Reading a minibinder interface on an ABC transporter substrate-binding protein

The surface this binder covers is a short helical stretch with exposed proline and leucine, bordered by loops and charged side chains. It belongs to the substrate-binding component of an ABC-type transport system from Rhodobacterales, or possibly one domain of it. All structures and binding changes described here are computed predictions, not experimental observations.

Target sequence: MIASLPMYAFPATQAAEARLWAGIRDRLRQTGLDAPEHLTHAPGDLMAHWSDPGLLLSQTCGRPYKTYLHGKVQLVGTPDYGVEGCPPAHYRSLVVARADDPRTELAALRGARFAFNDPGSQSGWAALAAEAPEVLDGPRLETGSHRASVRAVREGRADFAAIDAVTYRHLAAAGESTGLRIVHATAPRPGLPLITGAAHDPAPIFDAARAAIAALSPSDRLRLGLVGLARIPAEDYLALPDP

Starting binder, 76 residues: GYTLDDLTDEEKEVLATLREQQGPGDEPNPEYTPDERAKALAKKLTKYLSEDDAYKVLQVYAENNPALLAAIDALR

Folding the sequences together gives this model.
């Protein structure tokens, strides 16, 4: 039986994530359910991890859920990170460029060098491709992560990137967004859902996670950027546009 | 104004966390005026604290920055 929170794992969040898991774990055990003592770190191949029959809890993206995981895993709930300009438990991509770039609007970036984490990413690729595909007419640099895309723009190997807004929050807090500006924000979409394997009941996991989030100290909630937990139905994830 | 001794232990932990952070997160890069910085800080902290507790923490946070402190006071 395994649990992980792989999507927003940073050095600065690790202790707060461990305390959150302890809160969830202890609440599940108080209801008579088994739960692993610790989060799995660096789970390797995420698709294999999310498909593991022993999966008790993880977090995934809307595109992997829509295209591969629905019918195989169950939605638990969607964390609310209080993303600016979004409804609860929604997020968006931030299109970022160097602050001294004279192209201050999305349309002006047409033909410029685009950095993206991977072609399967909702926030790093699909959201912008669906909204403004013509902006992506220029050279493309696949970087492997949102952090690497931000670095590529800062260092001049690319001109702009689309970055998960929650990830960008953590990068900014670590000083990694210095010298960048947000040029555009994409339309809000359902946030990254918590999932459980087919063998588990999602309802007590939702209840435990919601209560554990509410019990976090204000400093841990500030560090995680975590406000609450909502139910977003599968239909909303299945309705995500294909690029 | 408020000093460190006016904060609860929980509020001191929020203050320490805020001092570790270097940027505004997922919001547009805040303008560098004290007024714009004060608004961004207040918006950040009121997600996690009551308005009154957030202003108390921010007054201590800005205690050695008179322009920022004045901007925080003006938001009340």
């Amino acid at each position: 039986m395994i649990a992980s929170l792989p999507m927003y794992a940073f050095p600065a969040t690790q202790a707060a994530e461990a305390r959150l898991w302890a809160g969830i774990r202890d609440r599940l055990r108080q209801t008579g359910l088994d739960a692993p003592e610790h989060l799995t770190h660096a789970p390797g191949d995420l698709m294999a991890h999310w498909s593991d029959p022993g999966l008790l809890l993880s977090q995934t993206c809307g595109r992997p859920y829509k295209t591969y995981l629905h019918g195989k895993v169950q939605l638990v709930g969607t964390p609310d990170y209080g993303v600016e300009g979004c409804p609860p438990a929604h997020y968006r991509s931030l299109v970022v460029a160097r602050a001294d770039d004279p192209r201050t609007e999305l349309a002006a970036l047409r033909g410029a060098r685009f950095a993206f984490n991977d072609p399967g990413s909702q926030s790093g690729w699909a959201a912008l491709a669906a909204e403004a595909p013509e902006v992506l007419d220029g050279p493309r640099l696949e970087t492997g992560s949102h952090r690497a895309s931000v670095r590529a723009v800062r260092e001049g190997r690319a001109d702009f990137a689309a970055i998960d807004a929650v990830t960008y929050r953590h990068l900014a807090a670590a000083g990694e967004s210095t010298g960048l500006r947000i040029v555009h924000a994409t339309a809000p979409r359902p946030g990254l859902p918590l999932i459980t394997g087919a063998a588990h009941d999602p309802a007590p996991i939702f209840d435990a996670a919601r209560a554990a989030i509410a019990a976090l100290s204000p400093s841990d909630r500030l560090r995680l950027g975590l406000v609450g937990l909502a139910r977003i139905p599968a239909e909303d994830y299945l309705a995500l546009p294909d690029p | 104004g408020y000093t460190l001794d006016d904060l609860t232990d929980e509020e001191k932990e929020v203050l320490a966390t805020l001092r570790e952070q270097q940027g505004p997160g997922d919001e547009p890069n805040p303008e560098y005026t004290p007024d714009e910085r004060a608004k961004a800080l207040a918006k950040k902290l009121t997600k996690y604290l009551s308005e009154d507790d957030a202003y108390k923490v921010l007054q201590v946070y800005a205690e050695n920055n008179p322009a920022l402190l004045a901007a925080i006071d003006a938001l009340r």

The binder's helix 1 lies along the target's P218, S219, L222 and R223. Helix 2 also meets target L222 and reaches toward G82, E84 and R169. Each variant is made from, and compared with, the best design so far. Substitutions always refer to the binder.

What does E10F do in helix 1? Prediction: it greatly impairs binding. The glutamate rests against target P218, whereas with phenylalanine the model cannot place the binder reliably. Aromatic rings often stack well on proline, but this site may need a flexible, polar side chain.

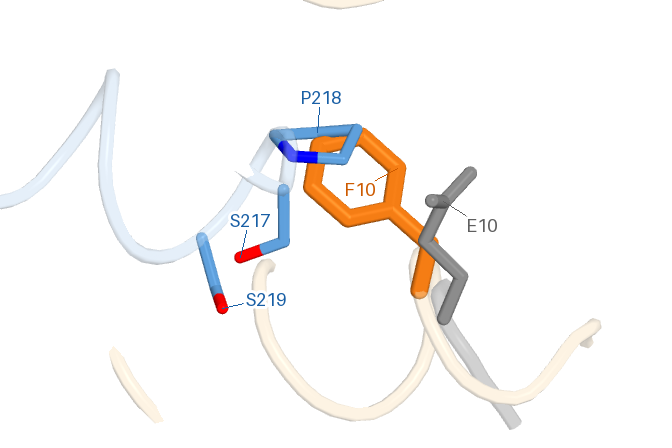
E10F overlaid on the earlier design's pose near target S217, P218 and S219, with the old side chain gray, the new one orange and target residues blue. These views use one predicted model apiece and draw its polar contacts as dashes; a bond that most other predictions lack is treated as absent in the text.

How does E20L fare, farther along helix 1? Prediction: binding is impaired. E20 forms a salt bridge with target R223, which uncharged leucine cannot do. That loss may matter, though the variant's position on the target is too uncertain to tell.

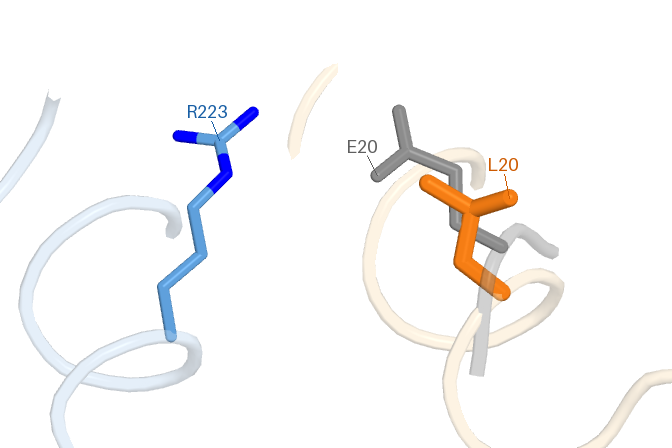
E20L beside target R223.

What about T17V, also in helix 1? Prediction: binding improves greatly. Threonine touches target L222 and R223 and hydrogen-bonds to the latter. Valine gives up that bond, stays against both residues and also meets S219. Swapping a hydroxyl for a methyl preserves the shape while probably suiting the leucine and the arginine's hydrocarbon stem better. T17V is carried forward.

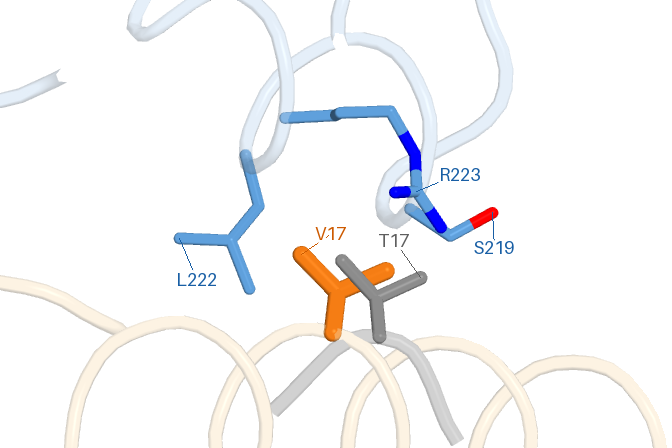
T17V with target S219, L222 and R223.

What happens with E10Y+Y48P+L49F, spanning both helices and the following loop? Prediction: a large impairment of binding. No reliable complex emerges. Previously, E10 and L49 touched target P218, while Y48 covered R221, L222, G225 and V227. Proline removes that broad ring and may distort helix 2, but the substitutions cannot be judged separately.

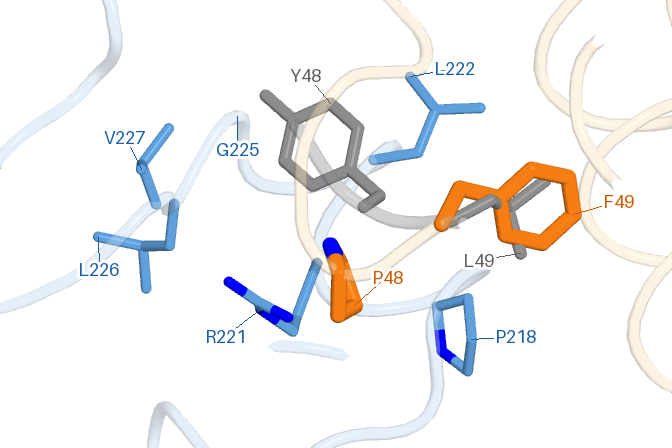
Y48P and L49F overlaid on the earlier design's pose, near target P218, R221, L222 and G225.

How does helix 2 respond to L45T? Prediction: binding is severely impaired. Leucine lies against target L222, but threonine makes no lasting contact, and the binder sits differently. A shorter, more polar side chain probably cannot sustain this hydrophobic pairing.

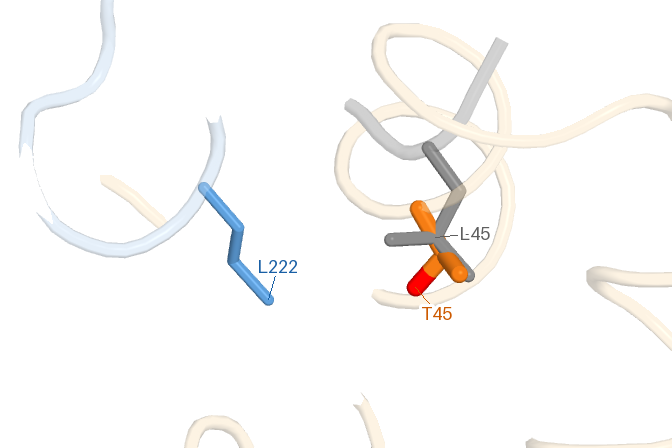
L45T beside target L222.

What follows from Q22H+E31D+A40M, in helix 1, the connecting loop and helix 2 respectively? Prediction: the combination improves binding. None of these positions touches the target consistently, before or after. Elsewhere, binder E10 gains hydrogen bonds to the backbone and side chain of target S219, while binder E13 loses its bond to that serine. The effect seems indirect, and no single substitution can be credited. All three are kept.

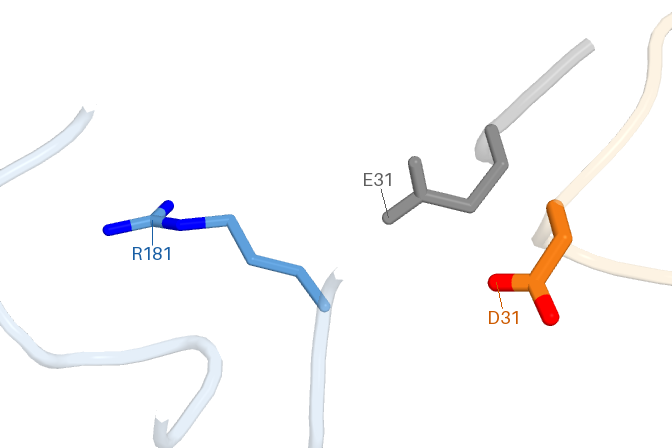
E31D with target R181.

What does V14W bring to helix 1? Prediction: it impairs binding sharply. Valine nestles against target P218 and S219, and with tryptophan the model finds no convincing placement. The large ring system probably does not fit where the helices approach so closely.

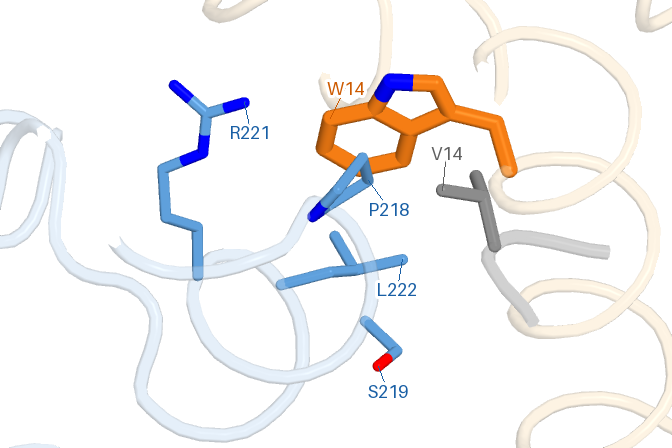
V14W among target P218, S219, R221 and L222.

What is the effect of K44E in helix 2? Prediction: binding improves. Glutamate retains lysine's contact with target L222 and adds a salt bridge to R169, so opposite charges plausibly explain the gain. Binder E13 now meets target S219 and pairs with R223, and binder L18 reaches L222. Binder E20 loses its bridge to R223, which is evidently dispensable here, and Y48 leaves target V227. K44E joins the best design so far.

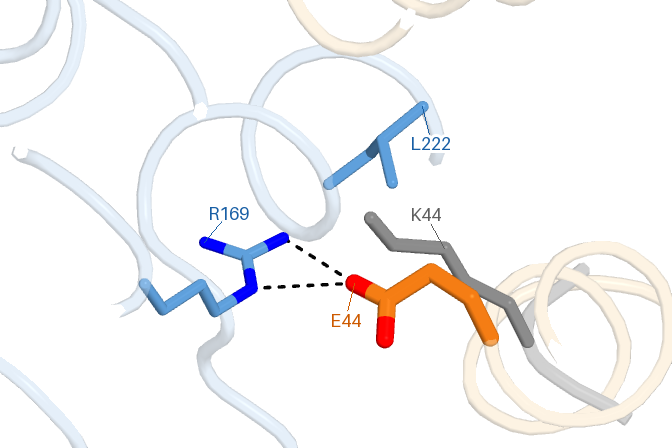
K44E with target R169 and L222.

How does V17L+K47Q+L49F compare, changing both helices and the loop after them? Prediction: binding is strongly impaired. The original residues contact the target at L222 and R223 (V17), the G82 backbone and V227 (K47), and P218 (L49). The variant has no dependable docking arrangement. Extra bulk at 17 or 49 could be responsible, as could losing the lysine.

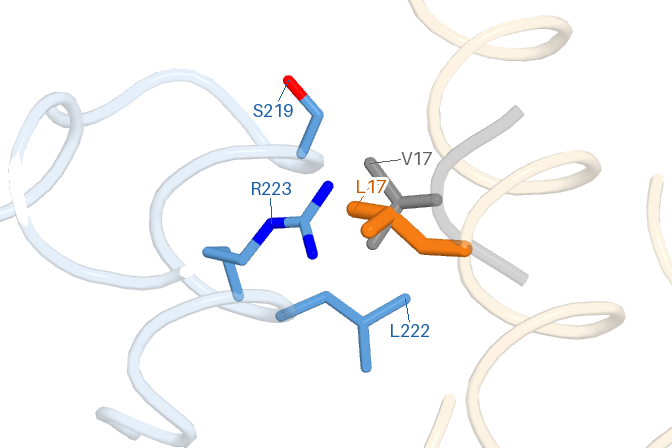
V17L near target S219, L222 and R223.

And E13D+V17Y+K47L, across the two helices? Prediction: this set greatly impairs binding. Tyrosine still touches target L222 and R223, but the shorter aspartate loses the salt bridge to R223 and only grazes S219. Leucine cannot supply lysine's hydrogen bond to the target's G82 backbone. Binder E10 also loses its bonds to S219. Eroded polar contacts are a plausible cause, though no substitution is isolated.

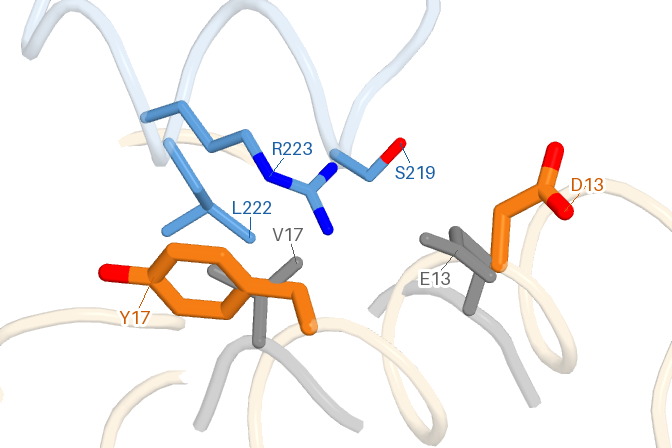
V17Y and E13D with target S219, L222 and R223.

Where does L18V+L45Y+K47H lead, again changing both helices? Prediction: to a major impairment of binding. Tyrosine maintains position 45's contact with target L222, but valine at 18 falls short of it. Histidine merely brushes target G82 and V227, without lysine's hydrogen bond. The salt bridges from binder E13 and E44 disappear too, so the cost may be spread across the interface.

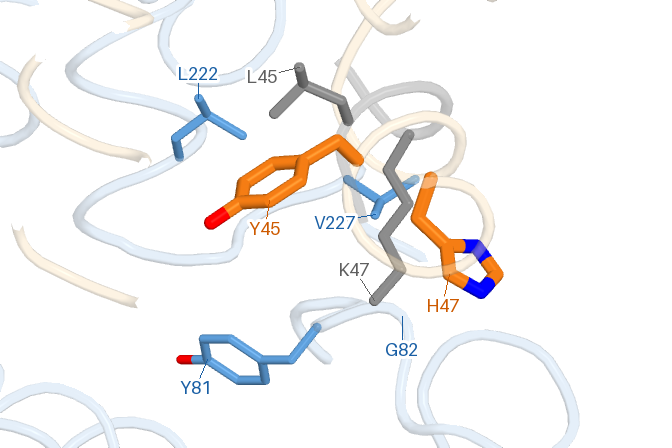
K47H and L45Y with target Y81, G82, L222 and V227.

What does E44Y do in helix 2? Prediction: binding suffers heavily. Tyrosine touches target L222 as glutamate does, but cannot form the salt bridge with R169. Binder E13's bridge to R223 and L18's contact with L222 also vanish. Since lysine and tyrosine both reach L222, glutamate's advantage probably lies in its charge.

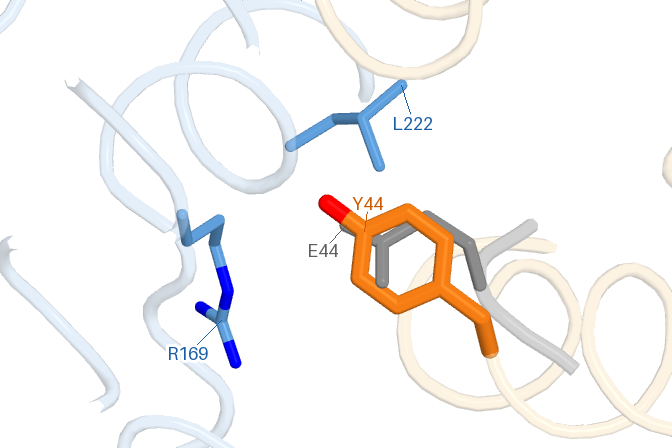
E44Y beside target R169 and L222.

How about V14I in helix 1? Prediction: it impairs binding. Isoleucine touches target P218 and S219 just as valine does, so the local contacts offer little explanation. However, binder L18 leaves L222, E44 loses its bridge to R169, and K47 sits near that similarly charged arginine. One extra carbon may nudge the whole binder.

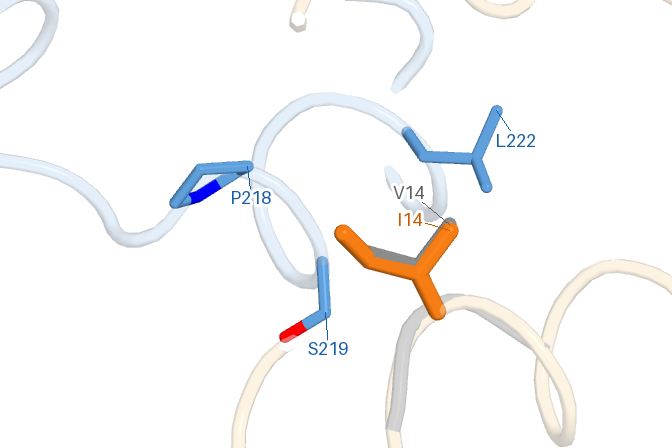
V14I with target P218, S219 and L222.

What comes of E44P in helix 2? Prediction: binding is greatly impaired. Proline keeps neither the bridge to target R169 nor the contact with L222. Binder L45 also leaves L222, while Y48 picks up target L226 and V227. Besides removing the charge, proline lacks a backbone amide hydrogen and probably disturbs the helix.

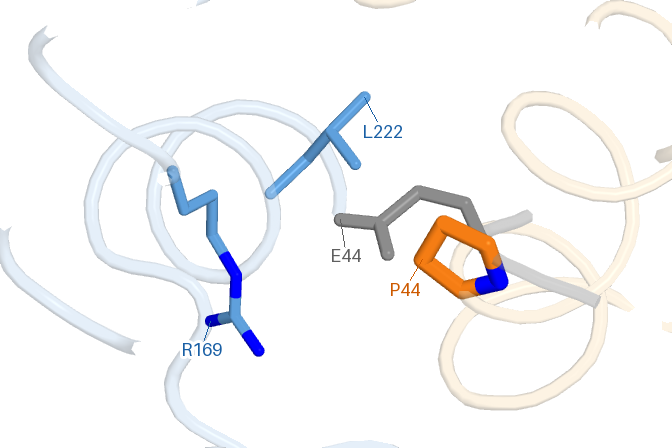
E44P near target R169 and L222.

How does E13N+V14T+E20V play out along helix 1? Prediction: it severely impairs binding. The model cannot settle on a placement. Asparagine removes the charge that paired with target R223, and threonine puts a hydroxyl where valine met P218 and S219. E20 was only skimming target A173, which makes its replacement a less obvious suspect, but the effects cannot be separated.

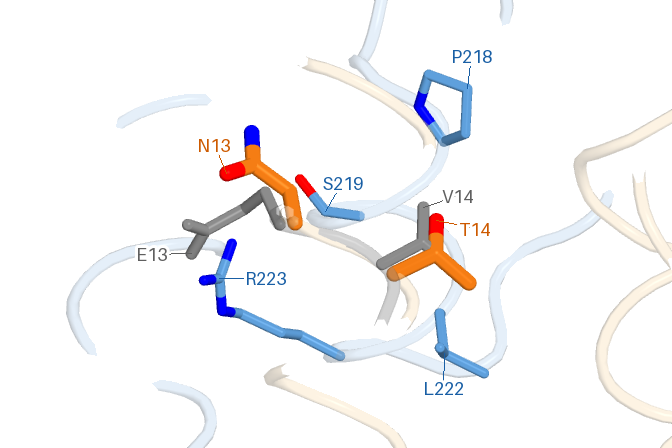
E13N and V14T overlaid on the earlier design's pose, near target P218, S219, L222 and R223.

What is the result of V14A in helix 1? Prediction: binding is impaired by a wide margin. Where valine sat snugly against target P218 and S219, alanine only grazes them and L222. Binder E10 loses its hydrogen bonds to S219, and E13 loses its close contact there. With both larger and smaller residues faring worse, this site appears to select closely for size.

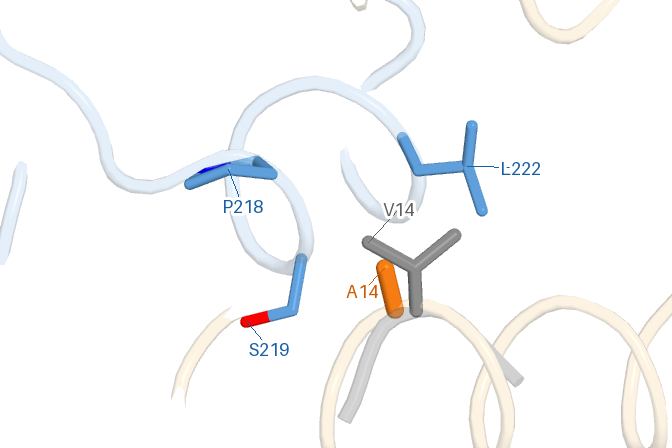
V14A with target P218, S219 and L222.

The best design overall carries T17V+Q22H+E31D+A40M+K44E. It is predicted to bind far better than the starting design, and its interface is modelled with confidence.

Final sequence: GYTLDDLTDEEKEVLAVLREQHGPGDEPNPDYTPDERAKMLAKELTKYLSEDDAYKVLQVYAENNPALLAAIDALR

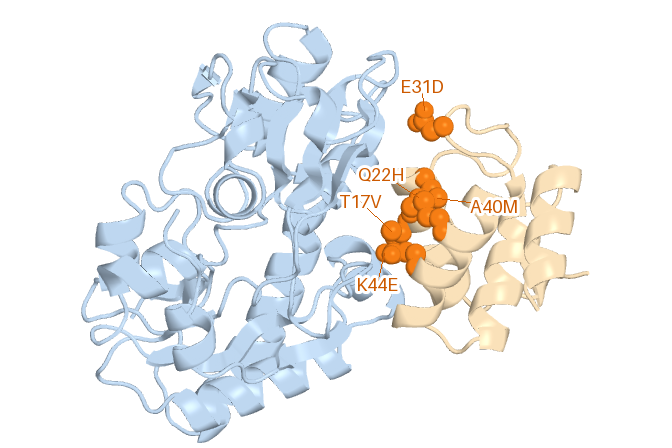
The final complex, with the target pale blue, the binder pale orange and side chains that differ from the start shown as orange spheres.

For this target, the predictions favor a closely fitted hydrophobic center over its P218 and L222. On the binder, that means valine at 14 and 17 and leucine at 45, supported by L18, Y48 and L49, although these last three were changed only in combinations.

Around that center, the predictions favor glutamate at binder position 44 for target R169 and at 10 for target S219. The best design also pairs binder E13 with target R223, K43 with target E84 and K47 with the target's G82 backbone, but their individual contributions are untested. The changes to avoid, by these predictions, are resizing V14, putting an aromatic ring at 10, making 17 or 45 a polar threonine, removing the negative charge at 44 and introducing proline into helix 2.